Researcher: The target is a peroxiredoxin from the TACK group.

Target sequence: MTIFVSRVCSEKVEKKNKLAIIAWSGTVDKLYPVAILSSAAAAGGWEVEVFFTFWGLNAIRKEMLNAPPKISADFAEYGPAVAQAIKQMNFPAWHELLRQAKAMGNVRVYACSTTMEMFGIKDKSALADFVDDVVGAATFLERAKDAAVTLFI

Starting nanobody, numbered sequentially along the chain: EVQLVESGGGLVQAGGSLRLSCAASGFTVSTSAMTWYRQAPGKEREWVAAIFPGFIIAYADSVKGRFTISRDNSKNTVYLQMNSLKPEDTAVYYCNVVAKGPSGRYEKYWGQGTQVTVSS

The predicted pose of the binder on its target:
Amino acid sequence: MTIFVSRVCSEKVEKKNKLAIIAWSGTVDKLYPVAILSSAAAAGGWEVEVFFTFWGLNAIRKEMLNAPPKISADFAEYGPAVAQAIKQMNFPAWHELLRQAKAMGNVRVYACSTTMEMFGIKDKSALADFVDDVVGAATFLERAKDAAVTLFI
Amino acid sequence: EVQLVESGGGLVQAGGSLRLSCAASGFTVSTSAMTWYRQAPGKEREWVAAIFPGFIIAYADSVKGRFTISRDNSKNTVYLQMNSLKPEDTAVYYCNVVAKGPSGRYEKYWGQGTQVTVSS
Repeated sequence: MTIFVSRVCSEKVEKKNKLAIIAWSGTVDKLYPVAILSSAAAAGGWEVEVFFTFWGLNAIRKEMLNAPPKISADFAEYGPAVAQAIKQMNFPAWHELLRQAKAMGNVRVYACSTTMEMFGIKDKSALADFVDDVVGAATFLERAKDAAVTLFI
Repeated sequence: EVQLVESGGGLVQAGGSLRLSCAASGFTVSTSAMTWYRQAPGKEREWVAAIFPGFIIAYADSVKGRFTISRDNSKNTVYLQMNSLKPEDTAVYYCNVVAKGPSGRYEKYWGQGTQVTVSS
């Protein structure tokens, strides 16, 4: 029997236990999964790379973290019920969960340089203190190419 | 101050069960990421199971289906129920929390550990 499939993969970049997330969405129904998956990966000893771009980058501006959370328009009618559930569970804000994930393990957070230019954001001092660096898409792709799991949220 | 006290370890025969407890003080378990790790002699500490706010639970492949992590918010305690124990589960088991320290920053805190020994 020929073991063709295993040899076809021998020249590819070896995958690491690394989770790479493009955080494009700026609503809490999408940002909670970013934080939760980062937490699970960090707890498991995985490397985590999170790239905030477009509406995700807007959500990590300092003033936006202090504003009332928003839910996507598709689920707007569930907003009050979701808010009540979070309050009753004493569930942390999504960005507090992400801060916990960073403290737990190897979580690196990037802000998209192109989006910052598009939105008129001068430097990362306008962004949450958990942002490690401002990078472009090419730099993120190089960091993500050996990730076992890559997600767009 | 954050404190974690593990208990419930001991000697057990292969196929047996143990329940570990991690009693917490100085923080609330329901809003914190809490994790069980283990370290066998001569090996690096390895992740076993984690419980996050909202009942988000994760297990290492080596224990999935045999171990169950849970918490009791009224007792501020996290548990690890270990069933179908194997000799390779022999290790010191540590609980861990990520909680805000005096600086206001999230930091890792560890318990002193509890020994689990599984005889063949």

All structures and effects on binding here are computed, not measured.

What does Ser32→Asn + Val98→Ile, in the binder's CDR1 and CDR3, do?

Modeller: It is predicted to strengthen binding and becomes the reference, the design that further edits build on and are compared with. Asn32, like serine, only grazes target Gln100. Ile98 keeps valine's packing against target Gln100, Ala103 and Met104, while binder Phe52 shifts its contacts toward target Gln100 and Ala101. Isoleucine's extra carbon may fill the space better, but either edit could be responsible.

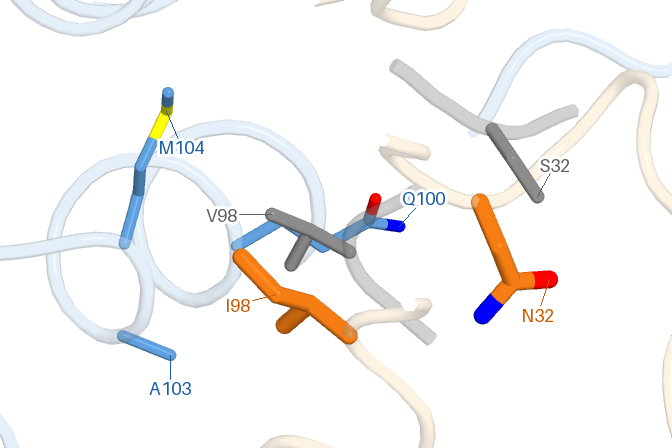
Ser32→Asn + Val98→Ile, with old side chains gray, new ones orange, and target Gln100, Ala103 and Met104 blue. These views use one predicted model apiece and draw its polar contacts as dashes; the text goes by what most predictions agree on, which may be fewer bonds.

Researcher: What about Tyr106→Lys in CDR3?

Modeller: The modelled interface deteriorates sharply. Tyrosine hydrogen-bonds to target Glu96 and lies against Arg99 and Gln100 on the same helix. The lysine design cannot be placed reliably, so its contacts are unknown, though losing the ring's broad surface is a plausible cause.

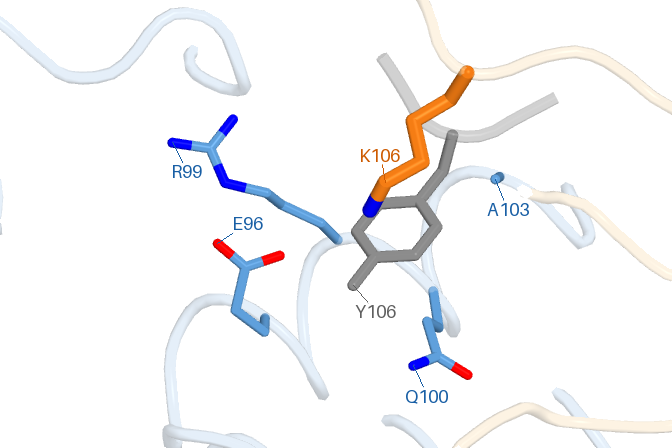
Tyr106→Lys, overlaid on the reference pose beside target Glu96, Arg99 and Gln100.

Researcher: And Ala50→Ser + Phe52→Leu in CDR2?

Modeller: This is a better predicted binder, and both edits enter the reference. Leu52 keeps phenylalanine's contacts with target Ser39 and Ala43 but gives up Gln100, Ala101 and Met104. Ser50 meets target Ala43 more lightly than alanine does. Contacts are lost rather than gained, so they do not explain the improvement.

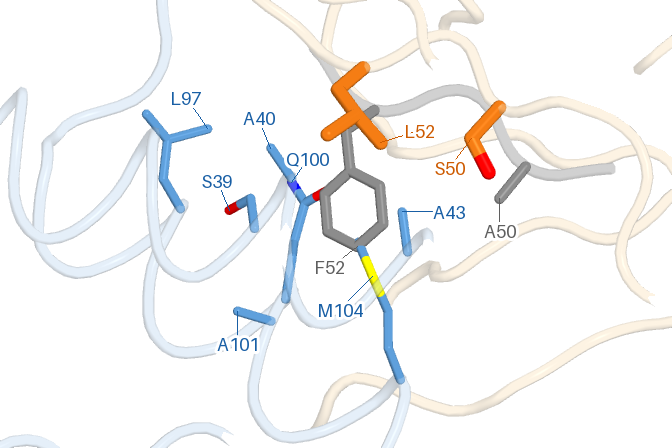
Ala50→Ser + Phe52→Leu among target Ser39, Ala43, Gln100 and Met104.

Researcher: How does Tyr106→Leu fare?

Modeller: It is predicted to weaken binding greatly. Leucine still rests against target Arg99 and Gln100, but it has no hydroxyl to offer Glu96. The salt bridge from binder Lys100 to target Glu96 also disappears, which suggests that tyrosine helps organize the polar contacts around it.

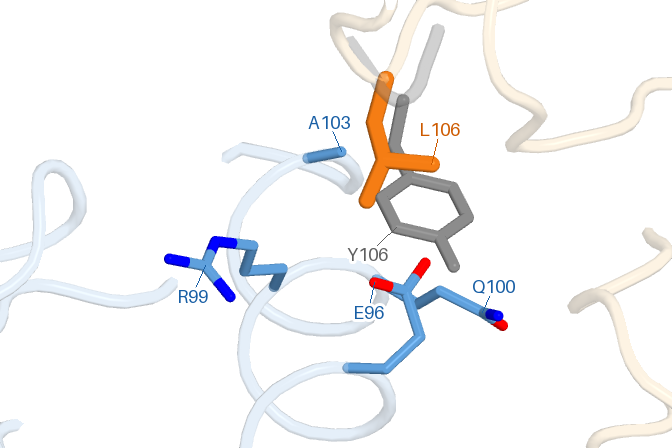
Tyr106→Leu beside target Glu96, Arg99 and Gln100.

Researcher: What happens with Leu52→Ala + Pro53→Val in CDR2?

Modeller: The result is a much poorer predicted binder. The short Ala52 loses leucine's packing with target Ser39 and Ala43. Val53 keeps proline's contacts with target Phe91 and Leu97 but misses Pro92, and binder Trp47 lets go of target Ala43. Looser packing probably matters, though the two edits' shares cannot be separated.

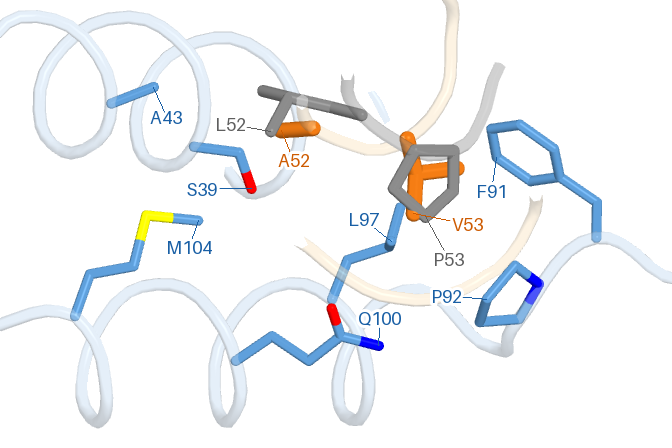
Leu52→Ala + Pro53→Val with target Ser39, Ala43, Phe91, Pro92 and Leu97.

Researcher: And Leu52→Phe + Tyr106→Trp?

Modeller: Predicted binding is far weaker. Phe52 again reaches target Gln100, Ala101 and Met104. Trp106 covers target Glu96, Arg99 and Gln100, but tyrosine's hydrogen bond is gone, as is binder Lys100's salt bridge. The added aromatic surface apparently cannot make up for those polar contacts, and phenylalanine may carry its own cost.

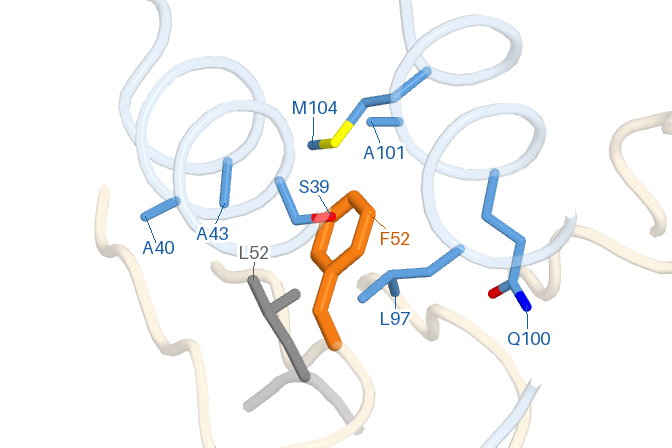
Leu52→Phe among target Ser39, Ala43, Gln100, Ala101 and Met104.

Researcher: What does Pro53→Glu do?

Modeller: The modelled interface deteriorates badly. Glutamate stays against target Phe91 and Leu97 but loses Pro92. It puts a charge in a hydrophobic patch, where shedding water is likely to be costly, and it removes proline's restraint on the loop.

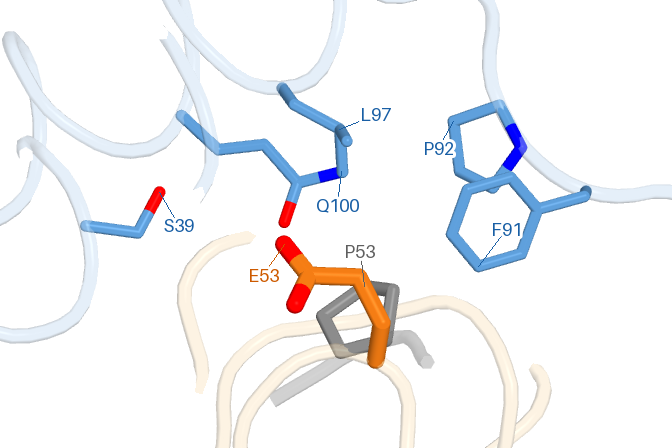
Pro53→Glu facing target Phe91, Pro92 and Leu97.

Researcher: How about Asn32→Gln + Tyr106→Asn?

Modeller: Together they are predicted to weaken binding substantially. The longer Gln32 gains a hydrogen bond to target Gln100. Asn106 preserves the bond to target Glu96 and the contact with Gln100, yet loses Arg99, while binder Leu52 slips off target Ala43. Bonding to the target's Glu96 seems insufficient without the surrounding packing.

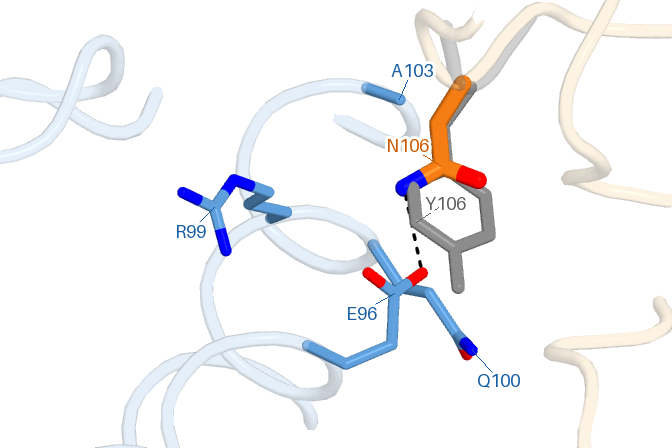
Tyr106→Asn near target Glu96, Arg99 and Gln100.

Researcher: And Tyr106→His?

Modeller: This gives a far poorer predicted binder. Histidine hydrogen-bonds to target Glu96 and leans on Arg99, but no longer covers Gln100. Binder Lys100 also loses its salt bridge. The smaller ring appears unable to span everything that tyrosine does.

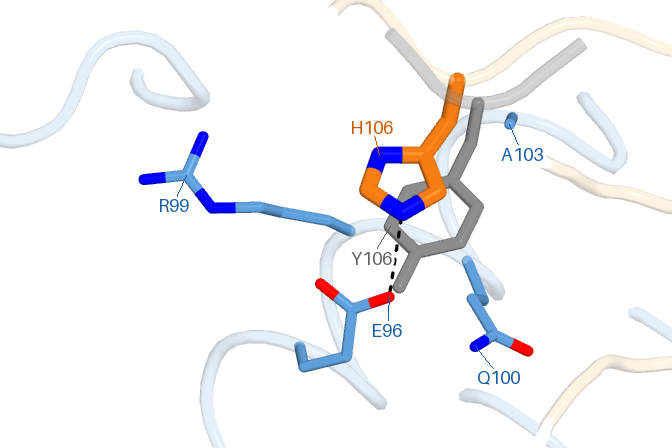
Tyr106→His alongside target Glu96, Arg99 and Gln100.

Researcher: What comes of Thr31→Ser + Pro53→Phe, in CDR1 and CDR2?

Modeller: Predicted binding is about the same, so the reference stands. Phe53 retains target Phe91 and Leu97, trading Pro92 for Ser39 and Gln100. Ser31 keeps the backbone bond to target Gln100, swaps packing on Asn90 for a bond to its backbone, and picks up Pro92. The gains may offset the losses, so another hydrophobic ring seems tolerable at binder position 53, at least alongside Ser31.

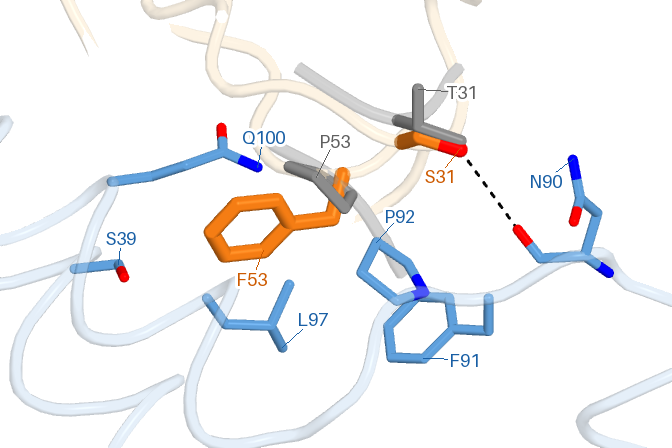
Thr31→Ser + Pro53→Phe with target Asn90, Phe91, Pro92, Leu97 and Gln100.

Researcher: What about Leu52→Tyr + Phe55→Pro in CDR2?

Modeller: The modelled interface deteriorates. Tyr52 holds target Ser39 and Ala43 and adds Met104, but Pro55 has no lasting contact where phenylalanine meets target Met89. The cause could be that loss, proline's constraint on the backbone, or the bulk of Tyr52.

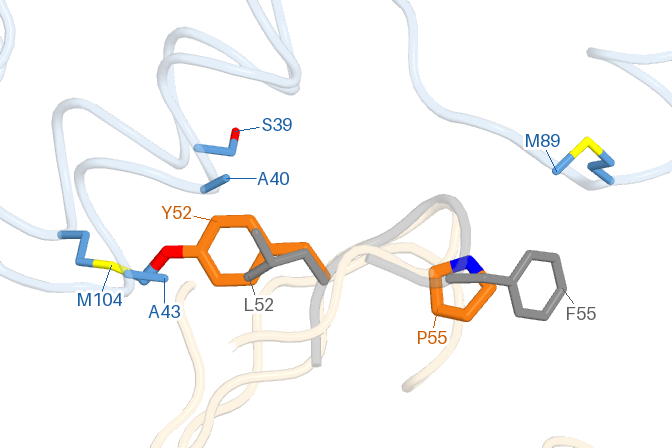
Leu52→Tyr + Phe55→Pro near target Ser39, Ala43, Met89 and Met104.

Researcher: And Ala33→Pro + Gly54→Arg, in CDR1 and CDR2?

Modeller: Binding is predicted to weaken a great deal. Ala33 bonds to target Gln100 through its backbone. Proline, which has no amide hydrogen, loses that bond and simply sits against target Gln100 and Met104. Arg54 adds packing with target Met89 and Phe91, where glycine only brushes Phe91. The lost bond or glycine's lost flexibility may outweigh the new contacts.

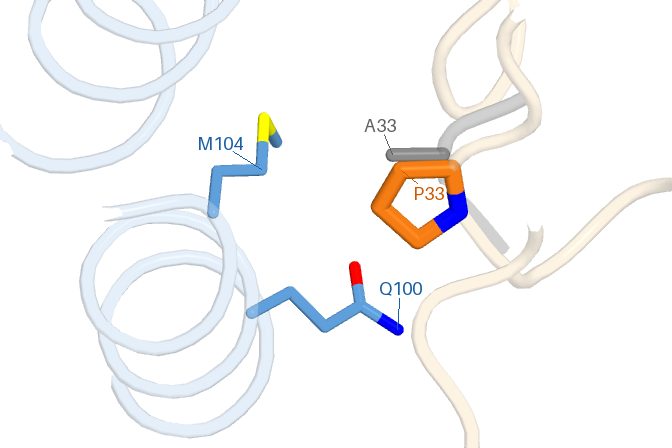
Ala33→Pro beside target Gln100 and Met104.

Researcher: How does Asn32→Arg + Ser50→Ile fare?

Modeller: It is a much poorer predicted binder. In the reference, Asn32 and Ser50 make only glancing contact with target Gln100 and Ala43, respectively. Both replacements are larger and might crowd the interface, but there is no dependable model of this complex to confirm that.

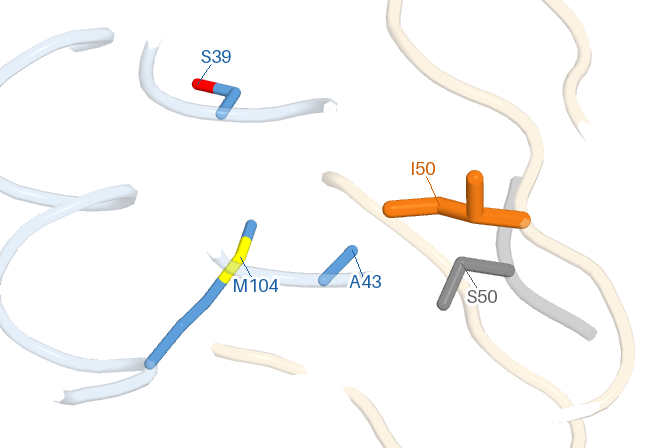
Ser50→Ile with target Ser39, Ala43 and Met104.

Researcher: What does Ala58→Arg in CDR2 do?

Modeller: The modelled interface improves, and Arg58 joins the reference. Alanine makes no consistent contact, whereas arginine hydrogen-bonds to the backbone of target Ala40. This stretch of target helix is rich in alanine and glycine, so its backbone is probably accessible to a long hydrogen-bond donor.

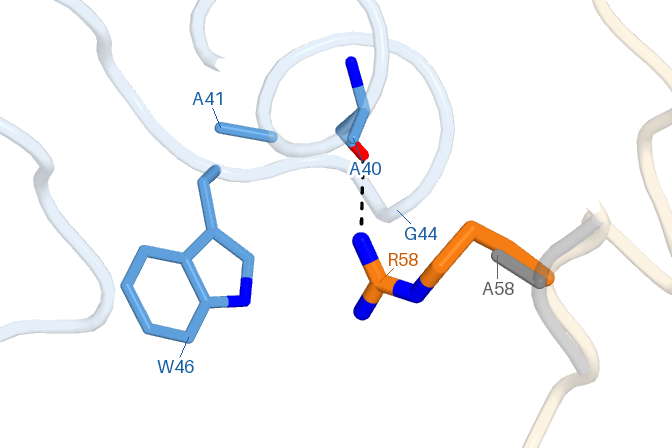
Ala58→Arg near target Ala40, Ala41, Gly44 and Trp46.

Researcher: And Thr31→Val + Tyr106→Glu?

Modeller: That pair is predicted to weaken binding. Val31 keeps target Pro92 and the backbone bond to Gln100 but loses Asn90. Glu106 still lies along target Arg99 and Gln100, without tyrosine's bond to Glu96, and binder Lys100's salt bridge breaks. Repulsion between the two glutamates may contribute, although uncharged replacements can lose that bridge too.

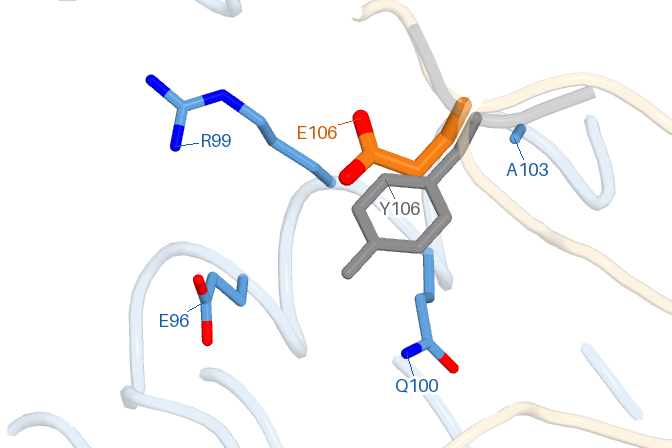
Tyr106→Glu beside target Glu96, Arg99 and Gln100.

Researcher: What about Arg58→Lys + Arg105→Phe, in CDR2 and CDR3?

Modeller: Predicted binding is essentially unchanged, and neither edit is kept. Lys58 bonds to the backbone of target Ala43 as well as Ala40, but Ala43 loses its bond to binder Trp47 and its packing with binder Leu52. Binder position 105 only skims target Asp129 with either side chain. Lysine appears able to stand in for arginine as a long donor.

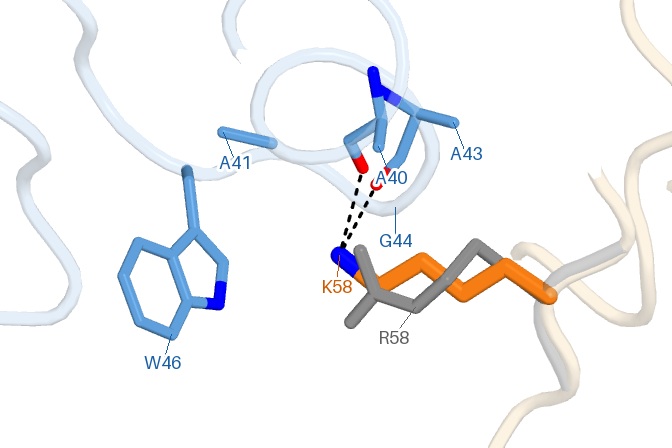
Arg58→Lys with target Ala40, Ala43 and Gly44.

Researcher: How does Lys108→Tyr in CDR3 turn out?

Modeller: It makes a poorer predicted binder. Tyrosine, like lysine, touches target Met104 and bonds to its backbone, so the local contacts offer no explanation. Farther away, binder Trp47 loses its backbone bond to target Ala43, with no new bond to replace it, which may play a part.

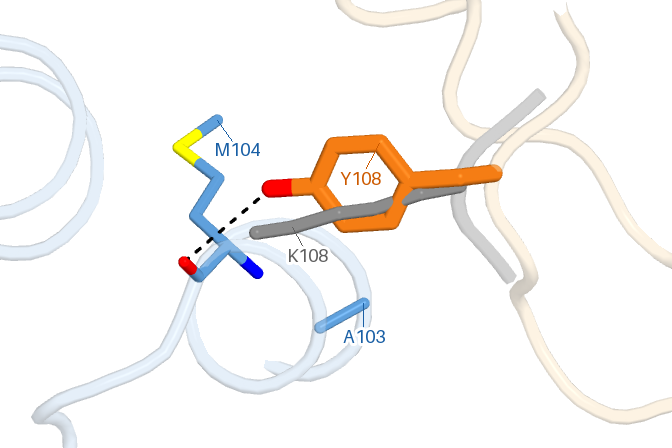
Lys108→Tyr next to target Ala103 and Met104.

Researcher: And Ser50→Ala + Phe55→Arg?

Modeller: The modelled interface holds about level, and the reference stays. Alanine, like serine, is only just in reach of target Ala43. Arg55 gives up phenylalanine's contact with target Met89, already faint in this reference. Neither Ser50's hydroxyl nor Phe55's ring seems to contribute much here.

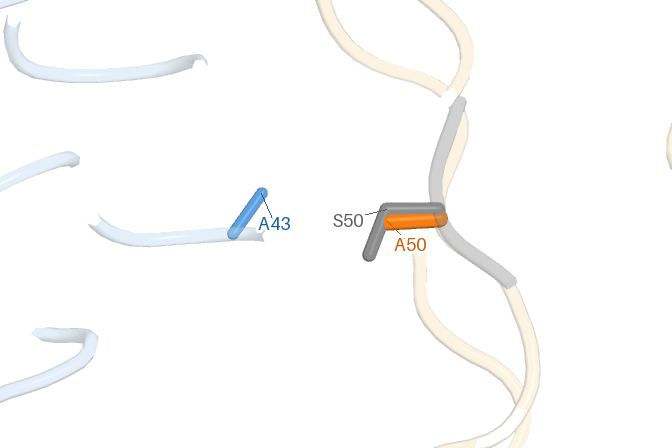
Ser50→Ala beside target Ala43.

Researcher: Which design is best overall?

Modeller: The one carrying Ser32→Asn + Ala50→Ser + Phe52→Leu + Ala58→Arg + Val98→Ile. It is a far better predicted binder than the start, and its interface is modelled with confidence.

Its sequence: EVQLVESGGGLVQAGGSLRLSCAASGFTVSTNAMTWYRQAPGKEREWVASILPGFIIRYADSVKGRFTISRDNSKNTVYLQMNSLKPEDTAVYYCNVIAKGPSGRYEKYWGQGTQVTVSS

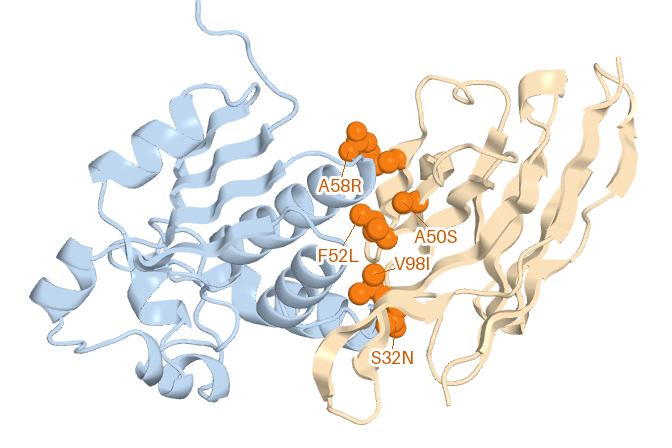
The whole final complex, with the target pale blue, the binder pale orange, and side chains that differ from the start as orange spheres.

Researcher: What does this target want from a binder?

Modeller: Along the target helix from Glu96 to Met104, the predictions favor packing combined with polar bonds. Binder Tyr106 is the clearest case, with its ring on target Arg99 and Gln100 and its hydroxyl at Glu96, which also pairs with the positive charge of binder Lys100. Binder Ile98 supplies hydrophobic bulk, Lys108 bonds to the backbone of target Met104, and the backbones of binder Thr31 and Ala33 hold target Gln100.

Around target Ser39 to Gly44, they favor the binder's aromatic Trp47, a small residue at 50, a medium hydrophobic one such as leucine at 52, and a long donor such as arginine at 58. Nearby, binder Ile56 meets target Ile36. The target patch of Phe91, Pro92 and Leu97 suits a nonpolar ring at binder position 53.

They disfavor replacing binder Tyr106, putting glutamate at 53, or putting tyrosine at 108. Proline at 33, bulk at 50, and alanine or aromatic rings at 52 also look unfavorable, though that evidence comes only from paired edits. Extra contacts alone do not reliably improve predicted binding, especially when an existing hydrogen bond or salt bridge is lost.